# Mutating an antibody against flagellar protein FliT

The target, FliT from Pseudomonadota: MNQIFANLNKLENQMQAAFSNQSWDEVEGVDDSINQYCRELMSLVDRGQVDEADAKQAMDNVMALYRSLIELLKSRKDQAGSQLKRLQSEKEAIRQYSRSTFCK

The starting antibody, with heavy (HC) and light (LC) chains each numbered sequentially: VH: EVQLQQSGTVLARPGTSVKMSCKASGYTFTYFYMHWVKQRPGQGLEWIGSIDPGDGETNYKQKFKGKAKLTAVTSASTAYMEVNSLTNEDSAVYYCTRQVGQGIPGYWGQGTLVTVSA VL: DIQMTQTTSSLSASLGDRVTIGCRASQDILIFLNWYQQKPDGAVRLLIYYADRLQSGVPSRFSGSGSGTHFSLTISNLEQEDIGTYFCHQSFSLPTTFGSGTKLEIK

Predicted complex (target, then binder):
């Protein structure tokens, strides 16, 4: 239970490092892992097995990071379309869940 | 709502130690890192370090290694910082703050004033 | 360590003004720049994180911009409660570091 939040924090740090190093293969792998943990977190929320405020904050952190990284990619002349598409798709899935669950 | 209640003002003698507390409420204590920040009178904010309350792992700014000790008691939802071998340079307000993202202090306690005088 | 520079140490403005506070990083920190407000009584709160994302409960008259090494915080329609000191902060790498602060006063 509490490991999911610690693991998400570590993965966010890894994503920061991957962007800093322009290690796009690592970005893809970290994105897959974040997606897996976010989906598990959503399942825990749906089952009432984690505090909703904590889960919302964790999802907001991922959404904010992804939004900022997406804008950075868009501003670069050598922007790779596949990396942008992956991040946008994952951010939108989290956003839709958050809207339906927390903002009513 | 997230709240961090810090212990009261400390008047201390040089060469002694102080241990201050930060009681957390409104969230699951073990889910988020706790950070500590120092502010000398009339000066800016300086990061001291952080603790993962879930496993006790700590990170310190180099100058505070051996000077500050961060601990947490999960059953009490309370983080602690002990500052040893006090000098006038340790006179400051000390804040605890819960992170909201990697390395980002998000919710702040009211601060603990420590005054060291002979 | 990454140094955060706020060259303006104090700033005086009138109610309703638009105020911009600058911050520079000693190296590229991408978007990992945050802004804090410290009220005169010492209370500190997060305003902006990841350069431009508004923290929950913070008025929309606060906004952030920038990436890389140059960042700014803008306060539109300045209000009396905005008196305080504003710090930029990098969360790109440990140790995280704060700027020296910009004190904002109302004329």
């Amino acid at each position: 239970m509490n490991q999911i939040f610690a693991n998400l924090n570590k993965l966010e740090n890894q994503m920061q490092a991957a962007f800093s190093n322009q290690s796009w293969d690592e970005v893809e792998g970290v994105d897959d892992s974040i997606n897996q943990y976010c989906r598990e977190l959503m399942s825990l929320v749906d089952r009432g097995q984690v505090d909703e405020a904590d889960a919302k904050q964790a999802m907001d952190n991922v959404m904010a990071l992804y939004r900022s990284l997406i804008e950075l990619l868009k501003s670069r002349k050598d922007q790779a379309g596949s990396q942008l598409k992956r991040l946008q798709s994952e951010k939108e899935a989290i956003r839709q869940y958050s809207r339906s669950t927390f903002c009513k | 709502e997230v709240q961090l209640q810090q212990s009261g003002t400390v008047l201390a003698r040089p060469g002694t130690s102080v241990k201050m507390s930060c009681k957390a409420s409104g969230y699951t204590f073990t889910y988020f890192y706790m950070h500590w920040v120092k502010q000398r009178p009339g000066q800016g904010l300086e990061w001291i370090g952080s603790i993962d309350p879930g496993d006790g792992e700590t990170n310190y700014k180099q100058k505070f290694k051996g000077k500050a000790k961060l601990t947490a008691v999960t059953s009490a939802s309370t983080a602690y910082m002990e500052v040893n071998s006090l000098t006038n340079e340790d006179s400051a307000v000390y804040y605890c703050t819960r992170q909201v993202g990697q390395g980002i202090p998000g919710y702040w306690g009211q601060g603990t004033l420590v005054t060291v005088s002979a | 360590d990454i140094q955060m520079t706020q060259t303006t140490s104090s700033l005086s403005a009138s109610l309703g003004d638009r105020v911009t506070i600058g911050c520079r990083a000693s190296q590229d920190i991408l978007i990992f720049l945050n802004w804090y407000q410290q009220k005169p009584d010492g209370a500190v709160r997060l305003l902006i994180y990841y350069a431009d994302r508004l923290q929950s409960g913070v008025p929309s008259r606060f906004s952030g911009s920038g990436s890389g090494t140059h960042f700014s915080l803008t306060i539109s329609n300045l209000e009396q409660e905005d008196i305080g000191t504003y710090f930029c902060h990098q969360s790109f790498s440990l140790p995280t570091t704060f700027g020296s602060g910009t004190k904002l006063e109302i004329k």

Every structure and outcome here comes from computation, not from measurement.

## Candidate 1

Q: What happens if HC glycine 54 becomes alanine?

A: The candidate is predicted to bind more weakly than the start and is dropped. HC Gly54 has no stable target contact, and the mutant cannot be placed reliably, so contacts offer no explanation.

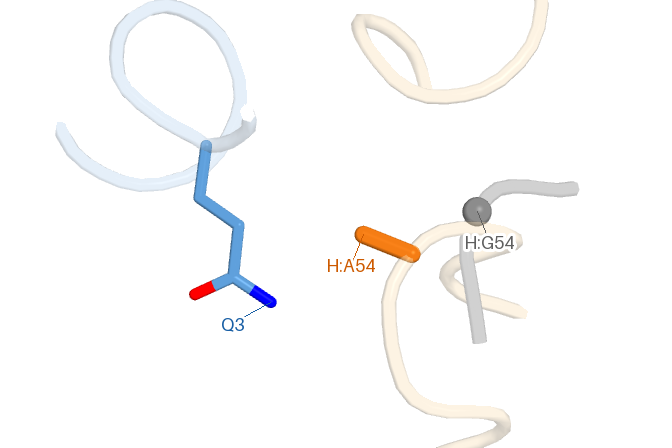
HC glycine 54 to alanine near target Gln3, with old side chains gray, new ones orange and target residues blue. Here and below, any dashes link polar atoms that lie close in one sampled model; the text follows the consensus of the predictions, so the two can differ.

## Candidate 2

Q: How about HC tyrosine 31 to arginine?

A: Predicted binding is far weaker, so the start remains the running best. HC Tyr31 rests against target Asn2, Phe5 and Val50. Arginine may suit this partly greasy patch poorly, though its pose is too uncertain to tell.

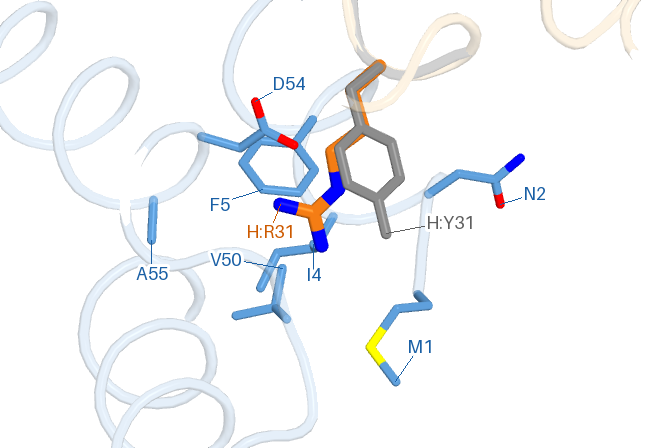
HC tyrosine 31 to arginine, overlaid on the earlier pose near target Asn2, Phe5 and Val50.

## Candidate 3

Q: What do HC tyrosine 31 to tryptophan and LC phenylalanine 32 to arginine do together?

A: The pair is predicted to bind more tightly and becomes the running best. HC Trp31 keeps the contact with target Phe5, trading Asn2 and Val50 for Gln3. LC Arg32 only grazes target Gln16 and Leu65, where phenylalanine packed, while LC Ile31 gains target Ala64. Neither mutation can be credited alone.

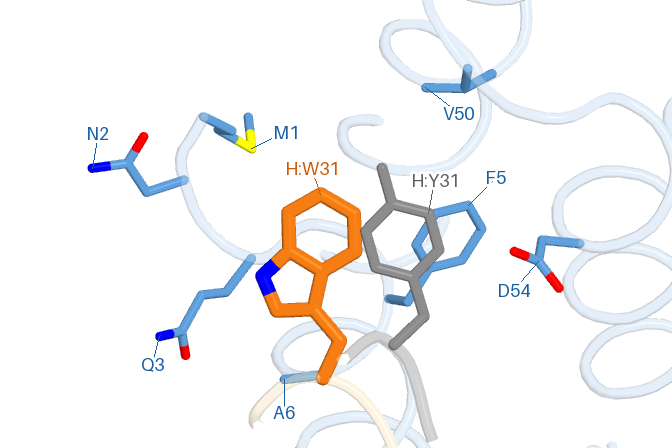
HC tyrosine 31 to tryptophan near target Asn2, Gln3, Phe5 and Val50.

## Candidate 4

Q: And HC arginine 98 to leucine with LC arginine 32 to histidine?

A: This candidate is predicted to bind far more weakly and is discarded. Leucine cannot keep the salt bridge from HC Arg98 to target Asp54, a plausible cost since LC Arg32 makes only glancing contact. Without a trustworthy pose, that remains an inference.

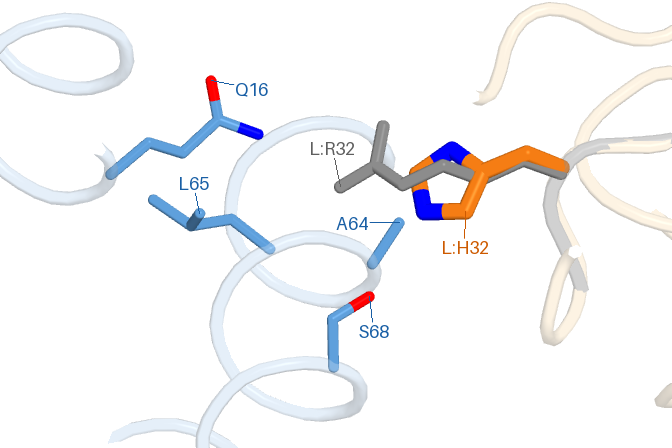
LC arginine 32 to histidine, overlaid on the earlier pose near target Gln16, Ala64, Leu65 and Ser68.

## Candidate 5

Q: What follows from LC leucine 30 to lysine?

A: Weaker binding is predicted, and the running best stands. LC Leu30 lies against target Ser68, whereas the flexible, charged lysine finds no lasting partner. The lost packing probably accounts for the decline.

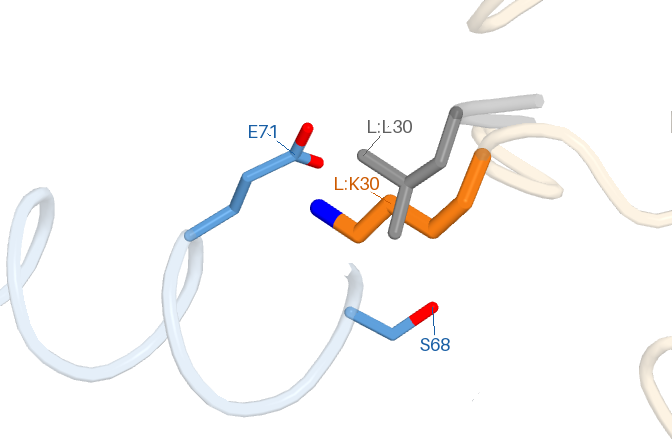
LC leucine 30 to lysine near target Ser68 and Glu71.

## Candidate 6

Q: Does LC isoleucine 31 to leucine matter?

A: It does: the candidate is predicted to bind more weakly and is set aside. Isoleucine touches target Ala64 and Arg67, but leucine retains only Arg67, and LC Arg53 now sits near that like charge. Branching seems to matter even at equal size.

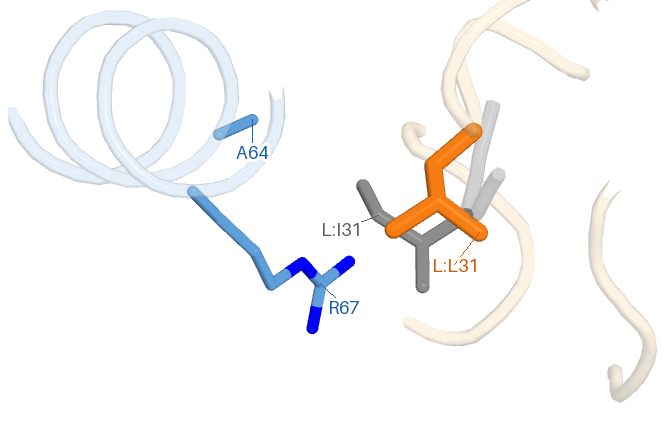
LC isoleucine 31 to leucine near target Ala64 and Arg67.

## Candidate 7

Q: What about HC aspartate 52 to asparagine?

A: This one is predicted to bind far more tightly and becomes the running best. Aspartate has no persistent partner, while the neutral amide hydrogen-bonds to target Gln3. HC Gln102 also shifts, giving up bonds to target Asn13 and Gln16 to pack against Asn9 and Lys10 and bond to the Lys10 backbone. The gain may reflect both the new bond and this rearrangement.

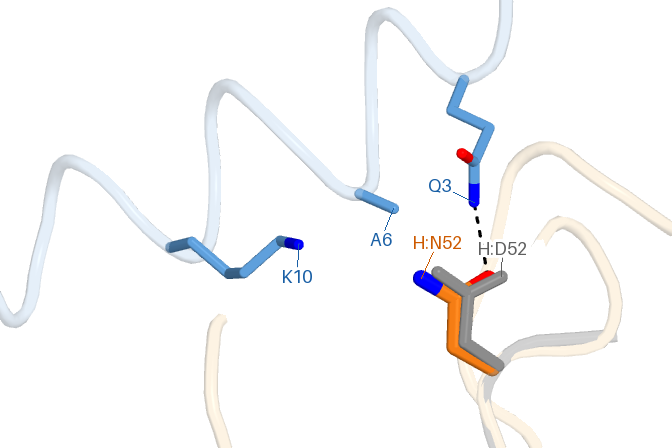
HC aspartate 52 to asparagine near target Gln3, Ala6 and Lys10, with the old binder overlaid on the new pose.

## Candidate 8

Q: Suppose we combine HC tryptophan 31 to asparagine with LC arginine 32 to phenylalanine?

A: Predicted binding is about the same, so neither is kept. The pose shifts: HC Asn31 still touches target Phe5, and both it and HC Thr28 hydrogen-bond to target Asp54, but HC Asn52 loses target Gln3. LC Arg32, which in the running best bonds to target Asn13 and Gln16, gives way to a ring packed against Gln16 and Leu65. Gains and losses appear to cancel.

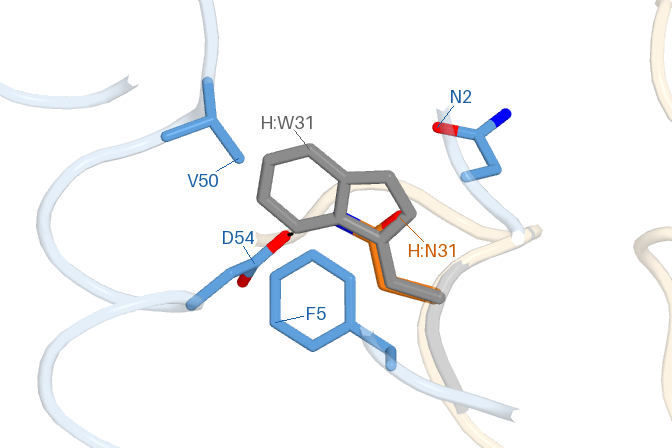
HC tryptophan 31 to asparagine near target Phe5, Val50 and Asp54, with the old binder overlaid on the new pose.

## Candidate 9

Q: How does HC glutamine 102 to lysine fare with LC arginine 32 to phenylalanine?

A: The pair is predicted to bind more weakly and is dropped. HC Lys102 bonds to target Asn13 and Gln16, the former partners of LC Arg32, but loses glutamine's backbone bonds to Lys10 and Glu12. LC Phe32 settles on target Ala64 and Ser68, and HC Asn52 loses target Gln3. Either mutation could be responsible.

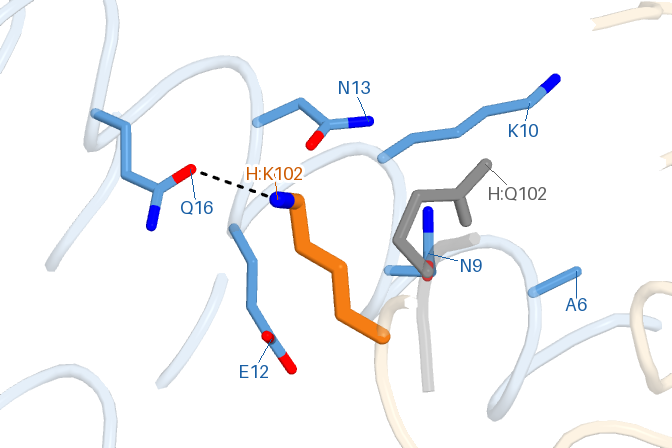
HC glutamine 102 to lysine near target Lys10, Glu12, Asn13 and Gln16.

## Candidate 10

Q: What comes of HC tyrosine 33 to asparagine plus LC arginine 53 to asparagine?

A: Far weaker binding is predicted, leaving the running best unchanged. HC Tyr33 covers target Ala6 and Lys10, where the smaller asparagine makes no stable contact. LC Asn53 removes a positive charge beside target Arg67 but scarcely reaches it or Ala64. Lost packing may outweigh the relief from repulsion.

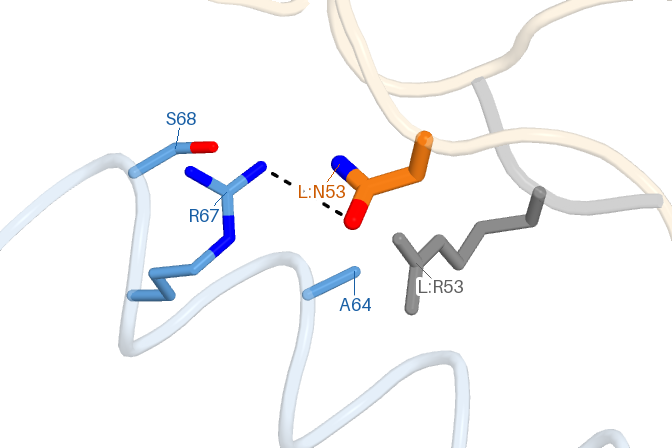
LC arginine 53 to asparagine near target Ala64, Arg67 and Ser68.

## Candidate 11

Q: What if we combine HC glycine 54 to serine, HC arginine 98 to serine, LC tyrosine 49 to glutamine and LC arginine 53 to methionine?

A: The result is predicted to bind far more weakly and is discarded. It removes the HC Arg98 salt bridge to target Asp54 and the LC Tyr49 ring that lies against target Gln57. No dependable pose emerges, so the cause is unresolved.

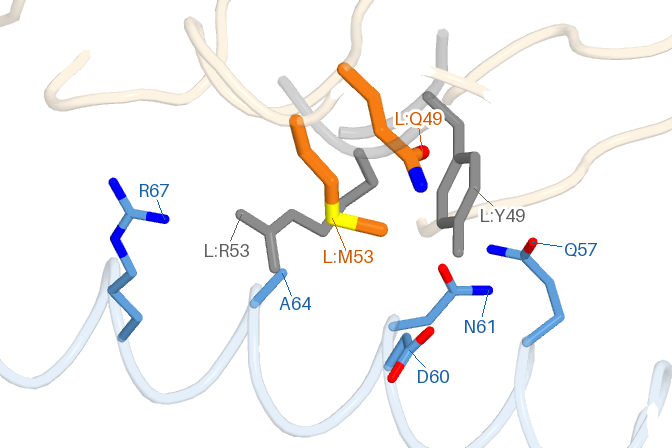
LC tyrosine 49 to glutamine and arginine 53 to methionine near target Gln57, Ala64 and Arg67.

## Candidate 12

Q: What does LC arginine 32 to phenylalanine do alone?

A: It is predicted to bind far more weakly and is not kept. The ring moves to target Ala64 and Ser68, forfeiting arginine's hydrogen bonds to Asn13 and Gln16, and HC Asn52 loses target Gln3. By comparison, HC Asn31 in candidate 8 appears to offset this cost, and HC Lys102 in candidate 9 to soften it.

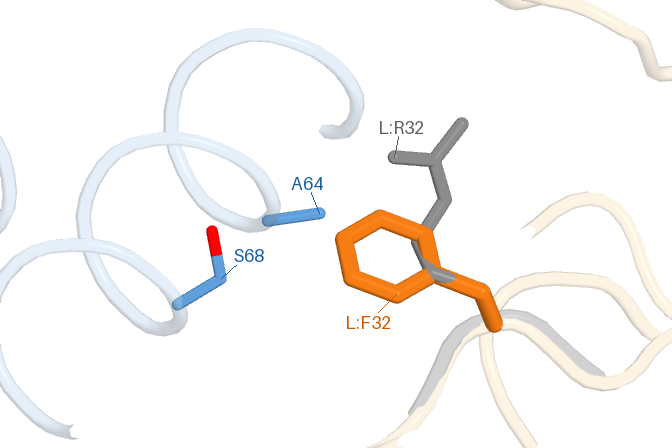
LC arginine 32 to phenylalanine near target Ala64 and Ser68, with the old binder overlaid on the new pose.

## Candidate 13

Q: Now take HC tryptophan 31 to asparagine, LC arginine 32 to phenylalanine, LC aspartate 52 to serine and LC arginine 53 to asparagine: what happens?

A: This combination is predicted to bind more tightly, and all four mutations enter the running best. The pose shifts as in candidate 8, with HC Asn31 bonding to target Asp54 and LC Phe32 against target Gln16 and Leu65. LC Ser52 exchanges a salt bridge with target Arg67 for hydrogen bonds to Ser68 and Glu71. LC Asn53 replaces repulsion from target Arg67 with bonds to Arg67, Ser68 and the Ala64 backbone.

Only LC positions 52 and 53 differ from candidate 8, so the gain points to that pair, probably through its neutral polar network.

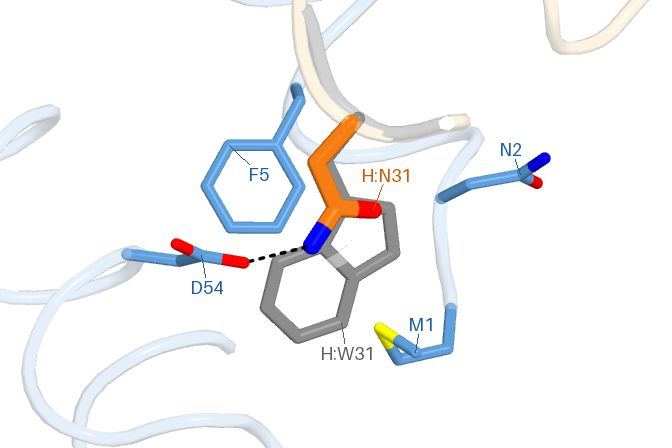
HC tryptophan 31 to asparagine near target Asn2, Phe5 and Asp54, with the old binder overlaid on the new pose.

## Candidate 14

Q: What is the effect of HC threonine 28 to alanine?

A: Predicted binding hardly changes, and threonine stays. Alanine loses the side-chain hydrogen bond to target Asp54 but keeps the backbone one, suggesting that the hydroxyl is dispensable.

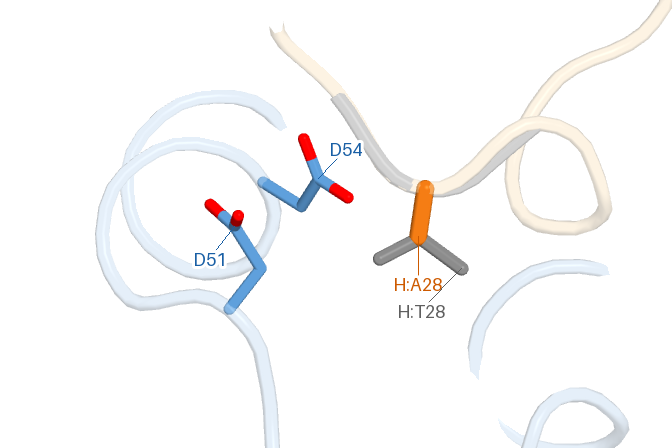
HC threonine 28 to alanine near target Asp51 and Asp54.

## Candidate 15

Q: And HC asparagine 31 to lysine with HC glutamine 102 to asparagine?

A: The pair is predicted to bind about as tightly and is not adopted. HC Lys31 stays against target Phe5 and bonds to Asn2 instead of Asp54. HC Asn102 keeps the backbone bond to target Glu12 and adds bonds to Asn9 and Asn13. These exchanges seem to balance.

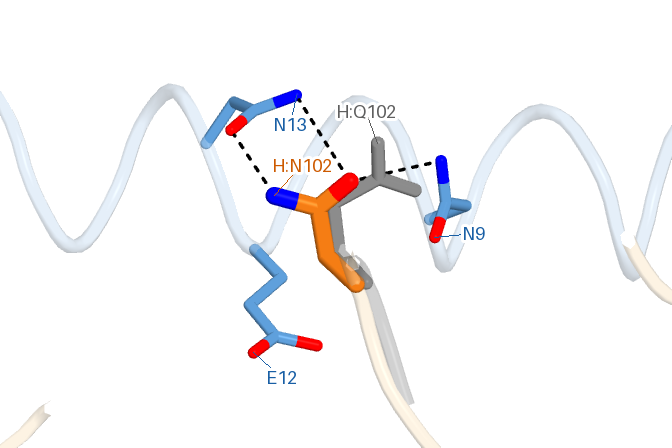
HC glutamine 102 to asparagine near target Asn9, Glu12 and Asn13.

## Candidate 16

Q: What does HC tyrosine 27 to asparagine change?

A: Predicted binding stays level, so tyrosine remains. The ring only brushes target Asp51 and Asp54, whereas asparagine hydrogen-bonds to Gln57. HC Arg98 and Val100 lose their own contacts with that target residue, which may cancel the benefit.

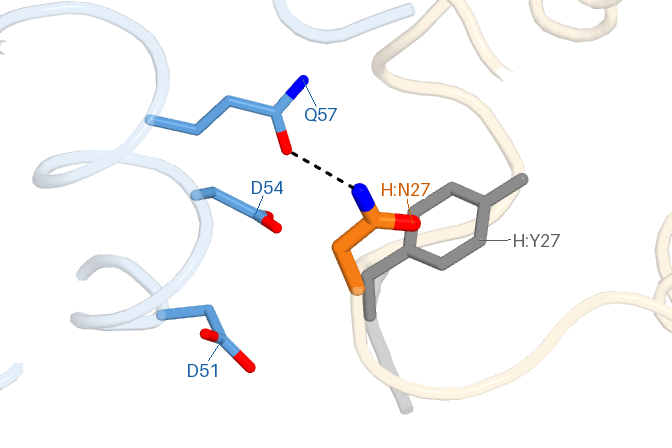
HC tyrosine 27 to asparagine near target Asp51, Asp54 and Gln57.

## Candidate 17

Q: How do HC tyrosine 27 to tryptophan, HC phenylalanine 32 to isoleucine, LC leucine 30 to valine and LC tyrosine 50 to phenylalanine fare together?

A: They are predicted to bind far more weakly and are dropped. HC Trp27 remains peripheral, and HC Ile32 loses the ring's packing against target Phe5, Asp54 and Gln57. LC Val30 leaves target Phe19 and Leu72 for Ser20. Lacking a hydroxyl, LC Phe50 cannot keep the bonds to target Glu12 and Asn61. Any of these losses could contribute.

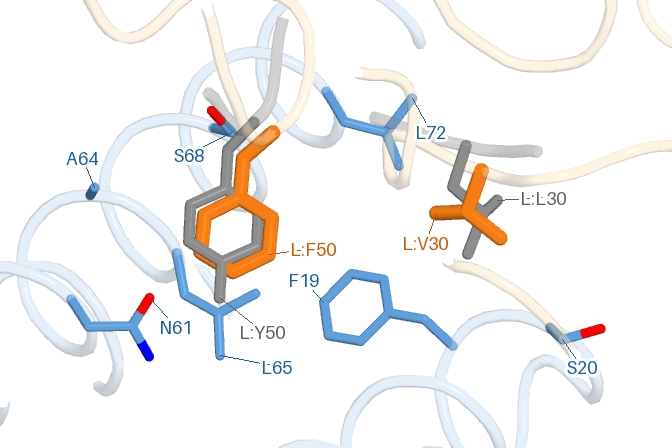
LC tyrosine 50 to phenylalanine and leucine 30 to valine near target Phe19, Ser20, Asn61 and Leu72.

## What the predictions favor

The overall best is candidate 13, predicted to bind far more tightly than the start, with a confidently modelled interface. It differs from the start by HC Asn31, HC Asn52, LC Ser52 and LC Asn53.

Its sequence: VH: EVQLQQSGTVLARPGTSVKMSCKASGYTFTNFYMHWVKQRPGQGLEWIGSINPGDGETNYKQKFKGKAKLTAVTSASTAYMEVNSLTNEDSAVYYCTRQVGQGIPGYWGQGTLVTVSA VL: DIQMTQTTSSLSASLGDRVTIGCRASQDILIFLNWYQQKPDGAVRLLIYYASNLQSGVPSRFSGSGSGTHFSLTISNLEQEDIGTYFCHQSFSLPTTFGSGTKLEIK

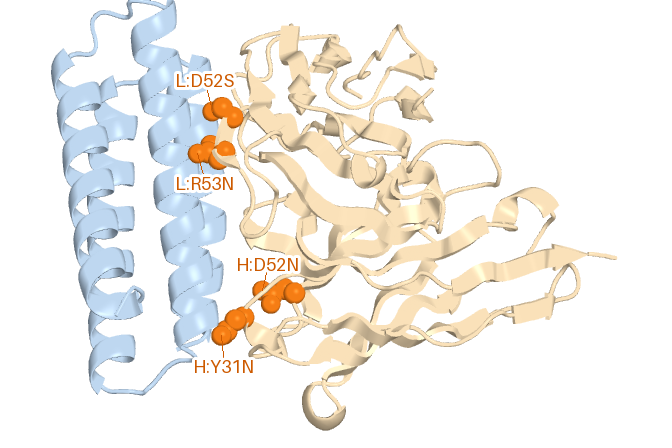
The final complex, with the target pale blue, the binder pale orange and side chains that differ from the start as orange spheres.

On the heavy chain, the predictions favor an aromatic HC Phe32 against target Phe5, Asp54 and Gln57, with HC Arg98 bonding to Gln57 and the amides of HC Gln99 and Gln102 near target Asn9. HC 31 accepts several side chains that touch target Phe5. HC 52 prefers asparagine to aspartate, although its bond to target Gln3 disappears in the final pose.

On the light chain, they favor hydrophobic Leu30 against target Phe19 and Leu72, branched Ile31 against target Ser68 and Leu69, and Tyr50 for both packing and bonds to target Glu12 and Asn61. Small, neutral polar residues at LC 52 and 53 together suit target Arg67, Ser68 and Glu71. LC 32 depends on context: arginine is favored alongside HC Trp31, while phenylalanine fits target Gln16 and Leu65 alongside HC Asn31.

The predictions argue against arginine at HC 31, alanine at HC 54, lysine at LC 30 and leucine at LC 31. Replacing HC Arg98, Phe32 or Tyr33, or LC Tyr49 or Tyr50, also looks risky, though those mutations appear only in combinations.